# Learning what LpoB asks of a nanobody, one substitution at a time

The target is the bacterial penicillin-binding protein activator LpoB, and the binder is a nanobody. The structures and binding effects described here are all computed predictions, not measurements.

Target sequence: MNPTSPLMRWICCIWMAAALLLTGCGAKSVPESFHDPDIDFSALRSIAVMPLANLSRDQQAADRVRDTFINSLMSTGALYVVPPGEVARGIARAGITNPSSPSKDDVTKIAAIVQADALITGVVREYGEVRSGATSANVVSVGLQMFESSTQRVVWTASATRGGISMADRLLGGGGRPMNDVTQAAVNDLINKLLY

Starting binder sequence: QVQLVESGGGLVQAGGSLRLSCAASGSISNLLFMGWYRQAPGKQRELVAVIFKDGDIIYADSVEGRSTISSDNAKNTVYLQLSSLKPEDTAVYYCNALAKNPGGSYGALRYWGQGTQVTVSS

Here is the predicted structure of the unmutated complex.
């Protein structure tokens, strides 16, 4: 009885190579979020989404992420999302000069004007194509926080990063996902962290 | 427990005036704002006028120039003077106040009155 045949050696090498390819599957980023444990989030009925700050090179990134977030949050039916036009009028009426970074007083004024229980602010950190050697992929990185109107405190924070270049992309030569799909995935992550 | 009580509503001819009052049944600690909102049949509730703790005042466009909000902090009362009333001003008028929770707990201290009907006939 032969303990090691040439065929058995070939089968073992094939399985070892397959196992090495499987170990290269990209891990999802670990999303970070915070919910204030003392706040009854079920009592929040209306939310206003402020204009987002933009740290990316795409001048329209903040508007695209904000619009996608608003539309997706509205589609859940979980709460009332103040129409962006009403938020814009509220910003103007309150005389807010930096609406992506509102002061505590700004939060209170918007909440009174548009009758929002909470305001969402945030920043787009990355938006667009990133390169690593010969490989490129789209990435979105967004951070949001929510101010509760009566406490003027941050009661929720979350971030989401989607896309980028994975180990599988490098090994298999695959391209990244389309920008709209990456954006929607990041927005879905943020909505799931808000509602759960 | 603090309650807000509105008064001064009623039936008024177009071009007339009304003074609405909102009295709190006790003092409200850490008040952020008090104001007036209205809801006409089939419409969403909208801002009319609000006065903030720092004295800032915001009016809705629909009543700017025809309304004056004022407060009497000694009486915990907010007033809304409406003049040149139009049939479009017909609504239930609600008083609202928002305060910080003074006990160190999180959560909104939001107070709504029961509303007072204002009807403007043509």
């Amino acid at each position: 009885m032969n303990p090691t045949s040439p065929l058995m050696r070939w089968i073992c090498c094939i399985w070892m190579a397959a196992a090495l390819l499987l170990t290269g599957c990209g891990a999802k980023s670990v999303p970070e979020s915070f919910h204030d444990p003392d706040i009854d989030f079920s009592a929040l009925r209306s939310i206003a989404v402020m204009p987002l700050a933009n740290l990316s090179r795409d001048q329209q990134a903040a508007d695209r992420v904000r619009d996608t977030f608003i539309n997706s949050l509205m589609s859940t039916g979980a709460l009332y999302v103040v129409p962006p036009g009403e938020v814009a009028r509220g910003i103007a009426r309150a005389g807010i000069t930096n609406p992506s970074s509102p002061s505590k007083d700004d939060v209170t004024k918007i909440a009174a004007i548009v009758q929002a229980d909470a305001l969402i602010t945030g920043v787009v950190r990355e938006y667009g194509e990133v390169r690593s050697g010969a490989t490129s992929a789209n990435v979105v990185s967004v951070g949001l926080q929510m101010f509760e109107s009566s406490t003027q405190r941050v009661v929720w924070t979350a971030s989401a990063t989607r896309g980028g270049i994975s180990m599988a992309d490098r090994l298999l030569g695959g391209g990244g996902r389309p920008m709209n799909d990456v954006t929607q995935a990041a927005v879905n992550d943020l909505i799931n962290k808000l509602l759960y | 427990q603090v309650q807000l009580v509105e008064s001064g509503g009623g039936l008024v001819q177009a071009g007339g005036s009304l003074r609405l009052s909102c009295a709190a049944s006790g003092s409200i600690s850490n008040l952020l704002f008090m104001g007036w909102y209205r809801q006409a049949p089939g419409k969403q509730r909208e801002l009319v006028a609000v006065i903030f703790k720092d004295g800032d005042i915001i009016y809705a466009d629909s009543v700017e120039g025809r309304s004056t909000i004022s407060s009497d902090n000694a009486k915990n009362t907010v007033y809304l003077q409406l003049s040149s009333l139009k049939p479009e001003d017909t609504a239930v008028y609600y008083c609202n106040a928002l305060a910080k929770n003074p006990g160190g707990s999180y959560g909104a201290l939001r107070y709504w009155g029961q509303g007072t009907q204002v009807t403007v006939s043509s």

## Candidate 1

The reference is always the best design so far, here the starting binder. If this binder is edited by serine in place of Phe52 and leucine in place of Asp56, both in CDR2, it is predicted to bind the target much less strongly. In the reference, Phe52 lies against Thr108, Lys109 and Ala112 on a target helix, while Asp56 forms a salt bridge with the target's Lys109. The model places neither new side chain reliably. A likely reason is that serine is too small to replace the aromatic surface and leucine has no charge to offer the lysine, though the pair cannot show which change matters more. The reference stays as it was.

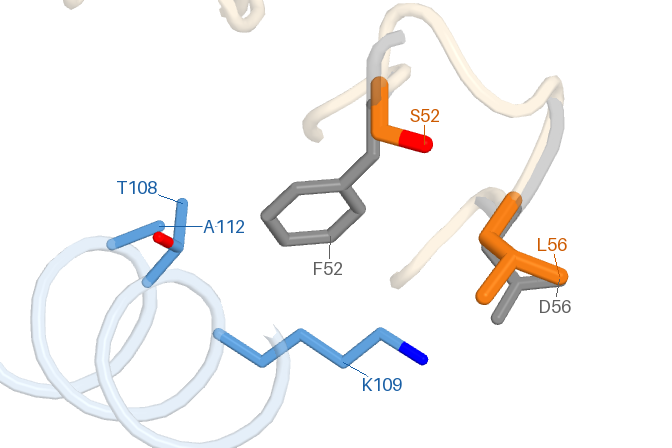
Serine in place of Phe52 and leucine in place of Asp56, laid onto the reference pose, with the old side chains gray, the new ones orange, and the target's Thr108, Lys109 and Ala112 blue. The close-ups each come from a single predicted structure, whose polar contacts are dashed; the discussion ignores those that don't recur across predictions.

## Candidate 2

In silico, the affinity of the variant with tyrosine in place of Phe33 (CDR1) and arginine in place of Gly107 (CDR3) is on par with the reference. Tyr33 keeps the contacts Phe33 had with the target's Thr108 and Ala112, as might be expected from one aromatic ring replacing another. Gly107 gives up a backbone hydrogen bond to the target's Ser150, and Arg107 instead forms a salt bridge with the target's Asp40. Elsewhere, the binder's Lys100 loses its hydrogen bond to Gln152, while Asp54 and Glu64 gain salt bridges with Lys109 and Arg93. These gains and losses may roughly cancel. Neither substitution is carried forward.

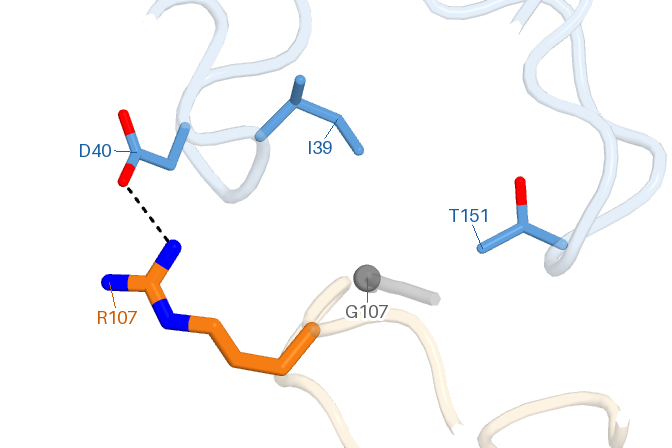
Arginine in place of Gly107, shown with the target's Ile39, Asp40 and Thr151.

## Candidate 3

With the reference as the point of comparison, the predicted binding outcome for arginine in place of Leu98 and arginine in place of Gly107, both in CDR3, is a wash. Leu98 rests on the target's Ser149 and Ser150. Arg98 still touches Ser150 and adds hydrogen bonds to Ser149 and to the backbone of Ala116. Arg107 this time only comes near the target's Ile39, and the backbone hydrogen bonds that Gly107 and Ala108 made to Ser150 are gone. The new polar contacts of Arg98 perhaps make up for those losses. The reference is unchanged.

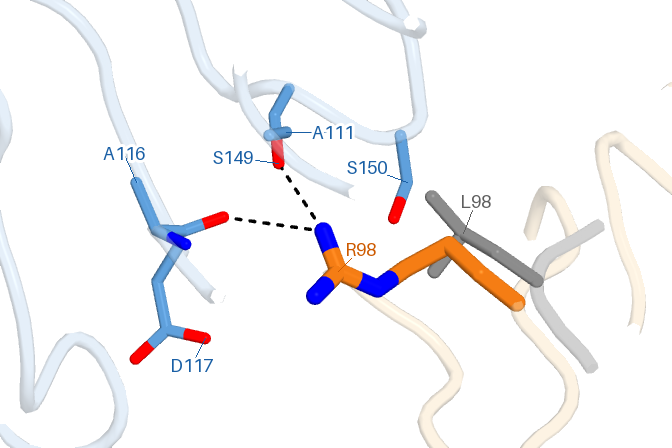
Arginine in place of Leu98, shown with the target's Ala111, Ala116, Asp117, Ser149 and Ser150.

## Candidate 4

If this binder is edited by threonine in place of Ala108, in CDR3, it is predicted to bind the target more strongly. Ala108 offers only a backbone hydrogen bond to the target's Ser150. Thr108 has a hydroxyl group, and its side chain hydrogen-bonds to Glu148 on a target strand while also resting on Ser150. The loop around it resettles: the binder's Ala99 and Asn101 gain backbone hydrogen bonds to Ser150, while Gly107 and Lys100 lose theirs to Ser150 and Gln152. The extra side-chain hydrogen bond is a plausible source of the gain. This substitution is carried forward, and the design with Thr108 becomes the reference.

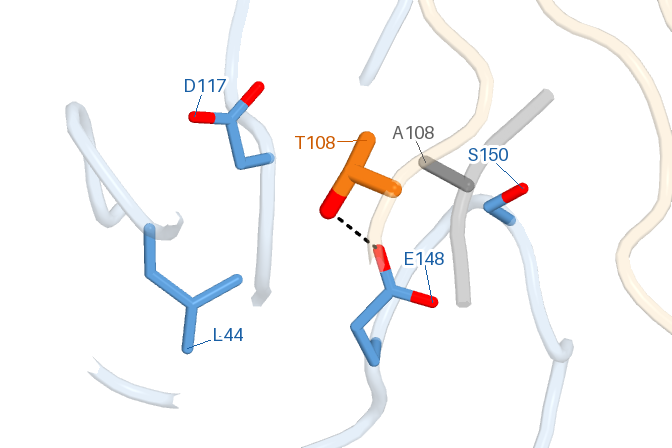
Threonine in place of Ala108, shown with the target's Leu44, Asp117, Glu148 and Ser150.

## Candidate 5

In silico, the affinity of the variant with arginine in place of Gly107, now tried alone, is on par with the reference. In the new reference, Gly107 has no lasting contact with the target. Arg107 lies against the target's Ala43, a small nonpolar residue that gives a positive charge nothing to pair with. That may be why the added bulk brings no predicted benefit. Across three candidates this arginine has met three different surroundings, which suggests that it has no settled partner here. The reference keeps its glycine.

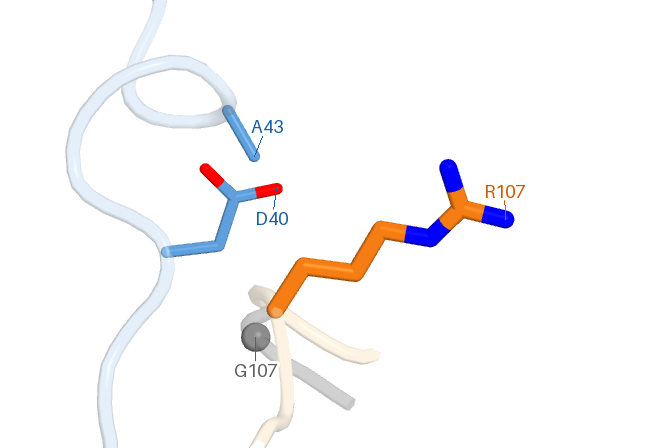
Arginine in place of Gly107, shown with the target's Asp40 and Ala43.

## Candidate 6

With the reference as the point of comparison, the predicted binding outcome for tyrosine in place of Asp56 (CDR2) and glutamine in place of Leu109 (CDR3) is a large loss. Asp56 holds the target's Lys109 through a salt bridge, and Leu109 makes a backbone hydrogen bond to the target's Ser150. Neither replacement is placed with confidence by the model. Tyrosine is uncharged, so it cannot restore the salt bridge, which probably contributes. How much of the loss belongs to glutamine remains open, because the two changes arrive together. Both are dropped.

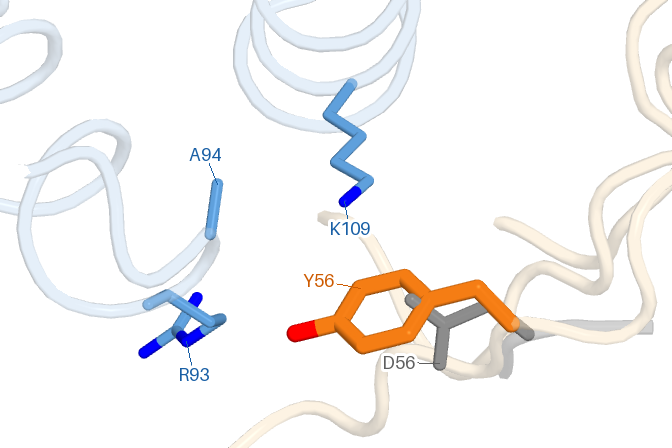
Tyrosine in place of Asp56, shown with the target's Arg93, Ala94 and Lys109.

## Candidate 7

If this binder is edited by isoleucine in place of Asn101, in CDR3, it is predicted to bind the target much less strongly. Asn101 lies on the target's Ser150 and Thr151, and its backbone shares a hydrogen bond with the backbone of Ser150. Ile101 keeps only a glancing approach to both residues. The damage spreads, as the binder's Ala99 and Thr108 lose their hydrogen bonds to Ser150 and Glu148. A greasy side chain is probably a poor match for this polar stretch of the target. Asn101 stays in the reference.

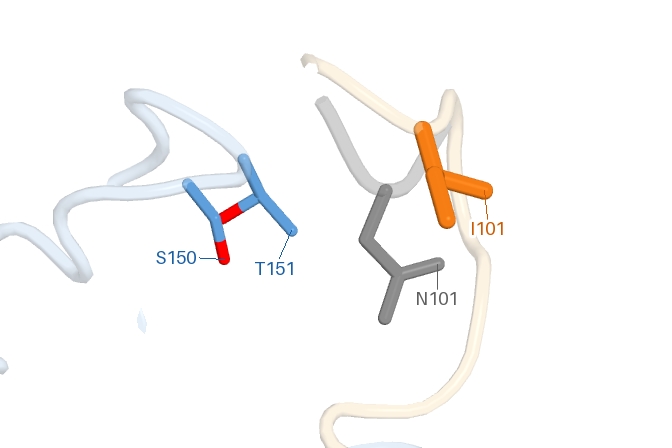
Isoleucine in place of Asn101, shown with the target's Ser150 and Thr151.

## Candidate 8

In silico, the affinity of the variant with asparagine in place of Thr108, the CDR3 residue introduced in Candidate 4, declines sharply relative to the reference. The binder's Thr108 hydrogen-bonds to the target's Glu148 and rests on Ser150. Asn108 merely comes close to Asp117, Glu148 and Ser150, and the backbone hydrogen bonds from the binder's Ala99 and Asn101 to Ser150 disappear as well. Asparagine is also polar and able to hydrogen-bond, so polarity alone does not seem to be enough; the size and shape of threonine probably matter too. The reference retains Thr108.

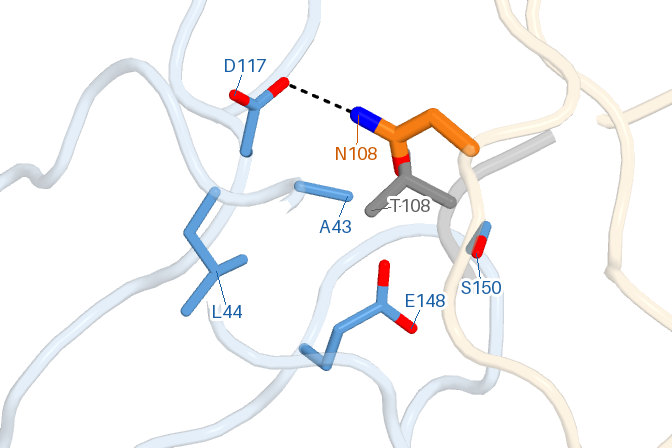
Asparagine in place of Thr108, shown with the target's Ala43, Leu44, Asp117, Glu148 and Ser150.

## Candidate 9

With the reference as the point of comparison, the predicted binding outcome for glutamine in place of Ala99 and arginine in place of Ser105, both in CDR3, is a gain. The contacts only partly account for it. Gln99 loses the backbone hydrogen bond that Ala99 made to the target's Ser150, and Arg105, like Ser105 before it, only approaches the target's Asp38. Nearby, the binder's Thr108 shifts from Ser150 toward Asp117, and Arg110 gains contact with Gln115. A positive charge near Asp38 could help, but the pair is never separated, so neither substitution earns the credit alone. Both are carried forward into the new reference.

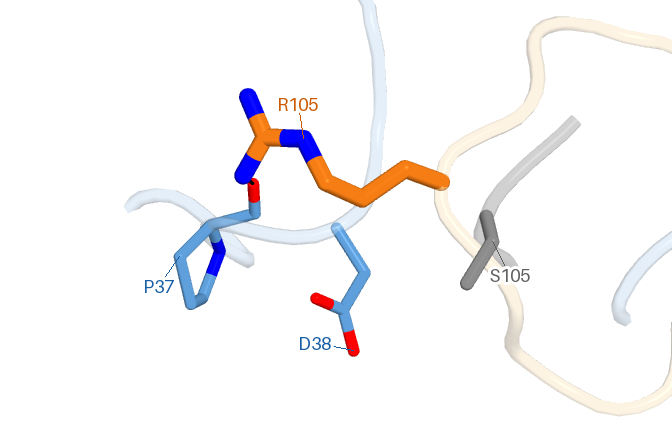
Arginine in place of Ser105, shown with the target's Pro37 and Asp38.

## Candidate 10

If this binder is edited by isoleucine in place of Gly103, in CDR3, it is predicted to bind the target about as strongly. Gly103 sits at the edge of the interface, near the target's Asp38 and Arg153 but with little real contact. Ile103 is in the same situation. Its added nonpolar bulk probably finds nothing to cover, since both neighbors are charged. The reference keeps Gly103.

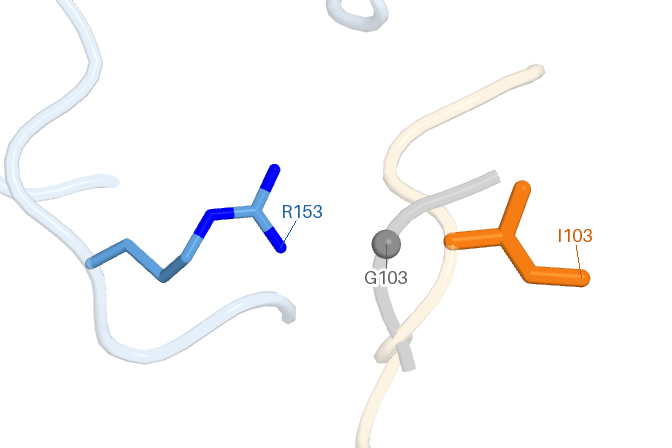
Isoleucine in place of Gly103, shown with the target's Arg153.

## Candidate 11

In silico, the affinity of the variant with glutamate in place of Phe52, in CDR2, declines sharply relative to the reference. This tests the position by itself. Phe52 covers Thr108, Lys109 and Ala112 on the target helix, whereas Glu52 has no reliable placement in the model. Glutamate could in principle attract the nearby lysine, yet the prediction still falls, which suggests that the broad aromatic surface is worth more here than a negative charge. Phe52 remains.

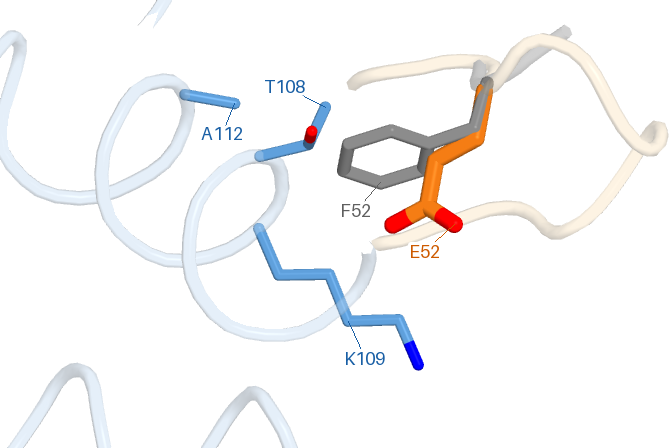
Glutamate in place of Phe52, laid onto the reference pose, with the target's Thr108, Lys109 and Ala112.

## Candidate 12

With the reference as the point of comparison, the predicted binding outcome for asparagine in place of Leu98 and asparagine in place of Leu109, both in CDR3, is a large loss. Asn98 still rests on the target's Ser150 but leaves Ser149. Asn109 loses the backbone hydrogen bond that Leu109 made to Ser150. Farther away, the binder's Phe33, Tyr37 and Val50 lose contacts with the helix alanines Ala111 and Ala112, despite a new salt bridge between the binder's Asp54 and the target's Lys109. Replacing two nonpolar side chains with polar ones may unsettle the loop, but the pair does not show which one matters. Both leucines stay.

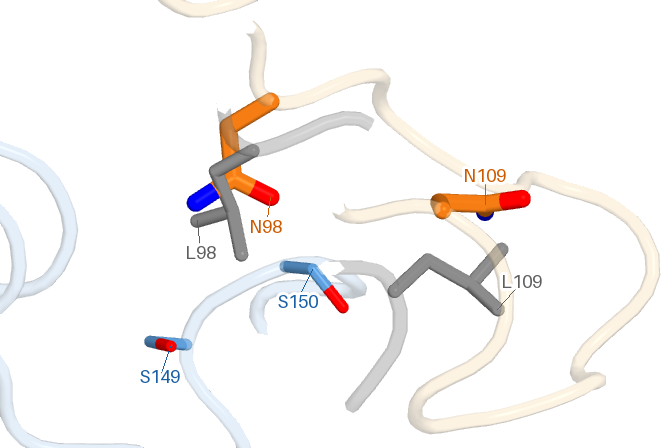
Asparagine in place of Leu98 and of Leu109, shown with the target's Ser149 and Ser150.

## Candidate 13

If this binder is edited by serine in place of Phe33 (CDR1) and tryptophan in place of Tyr59 (CDR2), it is predicted to bind the target much less strongly. Phe33 lies on the target's Thr108, Ala111 and Ala112, and Tyr59 makes a backbone hydrogen bond to Arg93. The model is unsure where either new side chain goes. Serine gives up most of the nonpolar surface that phenylalanine lays on the helix, a likely part of the loss, although the contribution of tryptophan cannot be separated. The reference is unchanged.

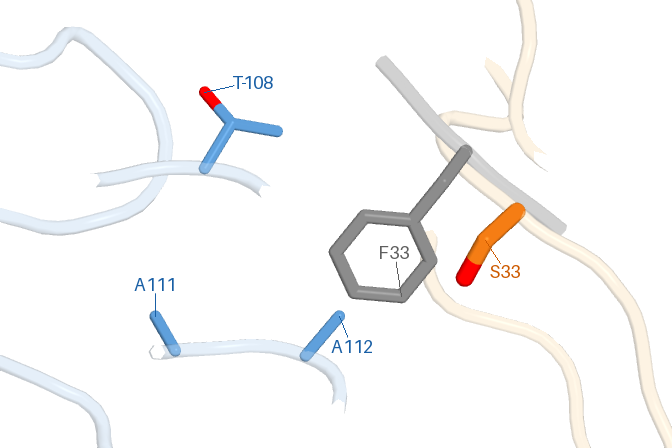
Serine in place of Phe33, shown with the target's Thr108, Ala111 and Ala112.

## Candidate 14

In silico, the affinity of the variant with leucine in place of Gly103 and lysine in place of Arg105, both in CDR3, is on par with the reference. Leu103 stays near the target's Asp38 and Arg153 without firm contact, just as Gly103 does. Lys105 hovers near Asp38 as Arg105 does, and it keeps the positive charge, which may be why the exchange costs nothing in the prediction. Neither substitution is carried forward.

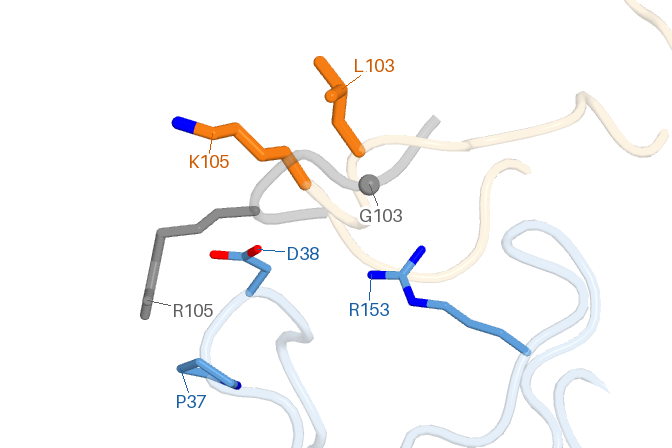
Leucine in place of Gly103 and lysine in place of Arg105, shown with the target's Pro37, Asp38 and Arg153.

## Candidate 15

With the reference as the point of comparison, the predicted binding outcome for phenylalanine in place of Leu32 (CDR1) and glycine in place of Asn101 (CDR3) is a large loss. Phe32 trades Leu32's contact with the target's Gln152 for contacts with Thr108 and Ser150. Gly101 keeps no lasting contact, so the backbone hydrogen bond with Ser150 and the touch on Thr151 both vanish. With no side chain, glycine probably cannot hold this stretch of the loop in place, though the share due to Phe32 is unknown. The reference stands.

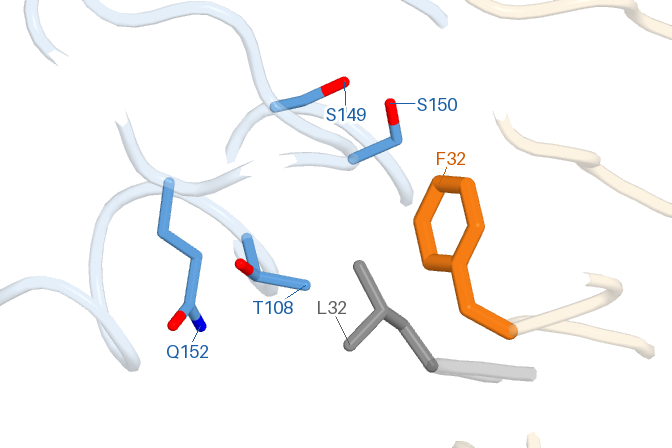
Phenylalanine in place of Leu32, shown with the target's Thr108, Ser149, Ser150 and Gln152.

## The best design

The best design overall is the one from Candidate 9, which carries threonine at 108, glutamine at 99 and arginine at 105. It is predicted to bind far more strongly than the starting binder.

Final binder sequence: QVQLVESGGGLVQAGGSLRLSCAASGSISNLLFMGWYRQAPGKQRELVAVIFKDGDIIYADSVEGRSTISSDNAKNTVYLQLSSLKPEDTAVYYCNALQKNPGGRYGTLRYWGQGTQVTVSS

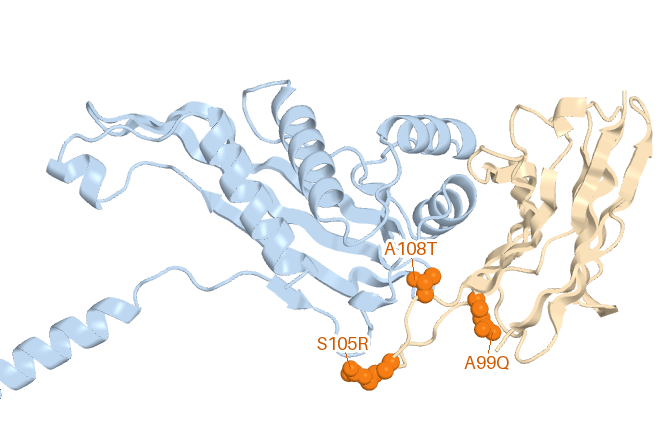
The whole final complex, with the target in pale blue, the binder in pale orange, and the side chains that differ from the start as orange spheres.

## What this target wants from a binder

The predictions favor a binder that meets LpoB in two places. On the helix containing the target's Thr108, Lys109, Ala111 and Ala112, they favor broad aromatic side chains. Phe52 has the clearest support, since glutamate alone is costly there and serine fails in a pair. At position 33, tyrosine is tolerated alongside another change, while serine appears only in a losing pair. Beside them, an acidic residue at 56 suits Lys109; leucine and tyrosine both coincide with large losses, though never alone.

On the polar stretch from Glu148 to Thr151, the predictions favor a closely fitted CDR3. Threonine at 108 is supported from both directions, gaining over alanine and outperforming asparagine. Asn101 is best kept: isoleucine alone is costly, and glycine fails in a pair. Leu109 also looks worth keeping, although its replacements were always paired. Position 98 is less clear, since arginine is tolerated in one pair and asparagine loses in another.

At the rim, positions 103 and 107 accept larger side chains without predicted benefit, so they are poor places to look for gains. A positive charge at 105, near Asp38, is compatible with the best predictions, but its own contribution is unproven, as is that of Gln99. What the predictions advise against is shrinking or charging the aromatic surface on the helix, removing the negative charge facing Lys109, and disturbing the CDR3 residues that hold Ser150.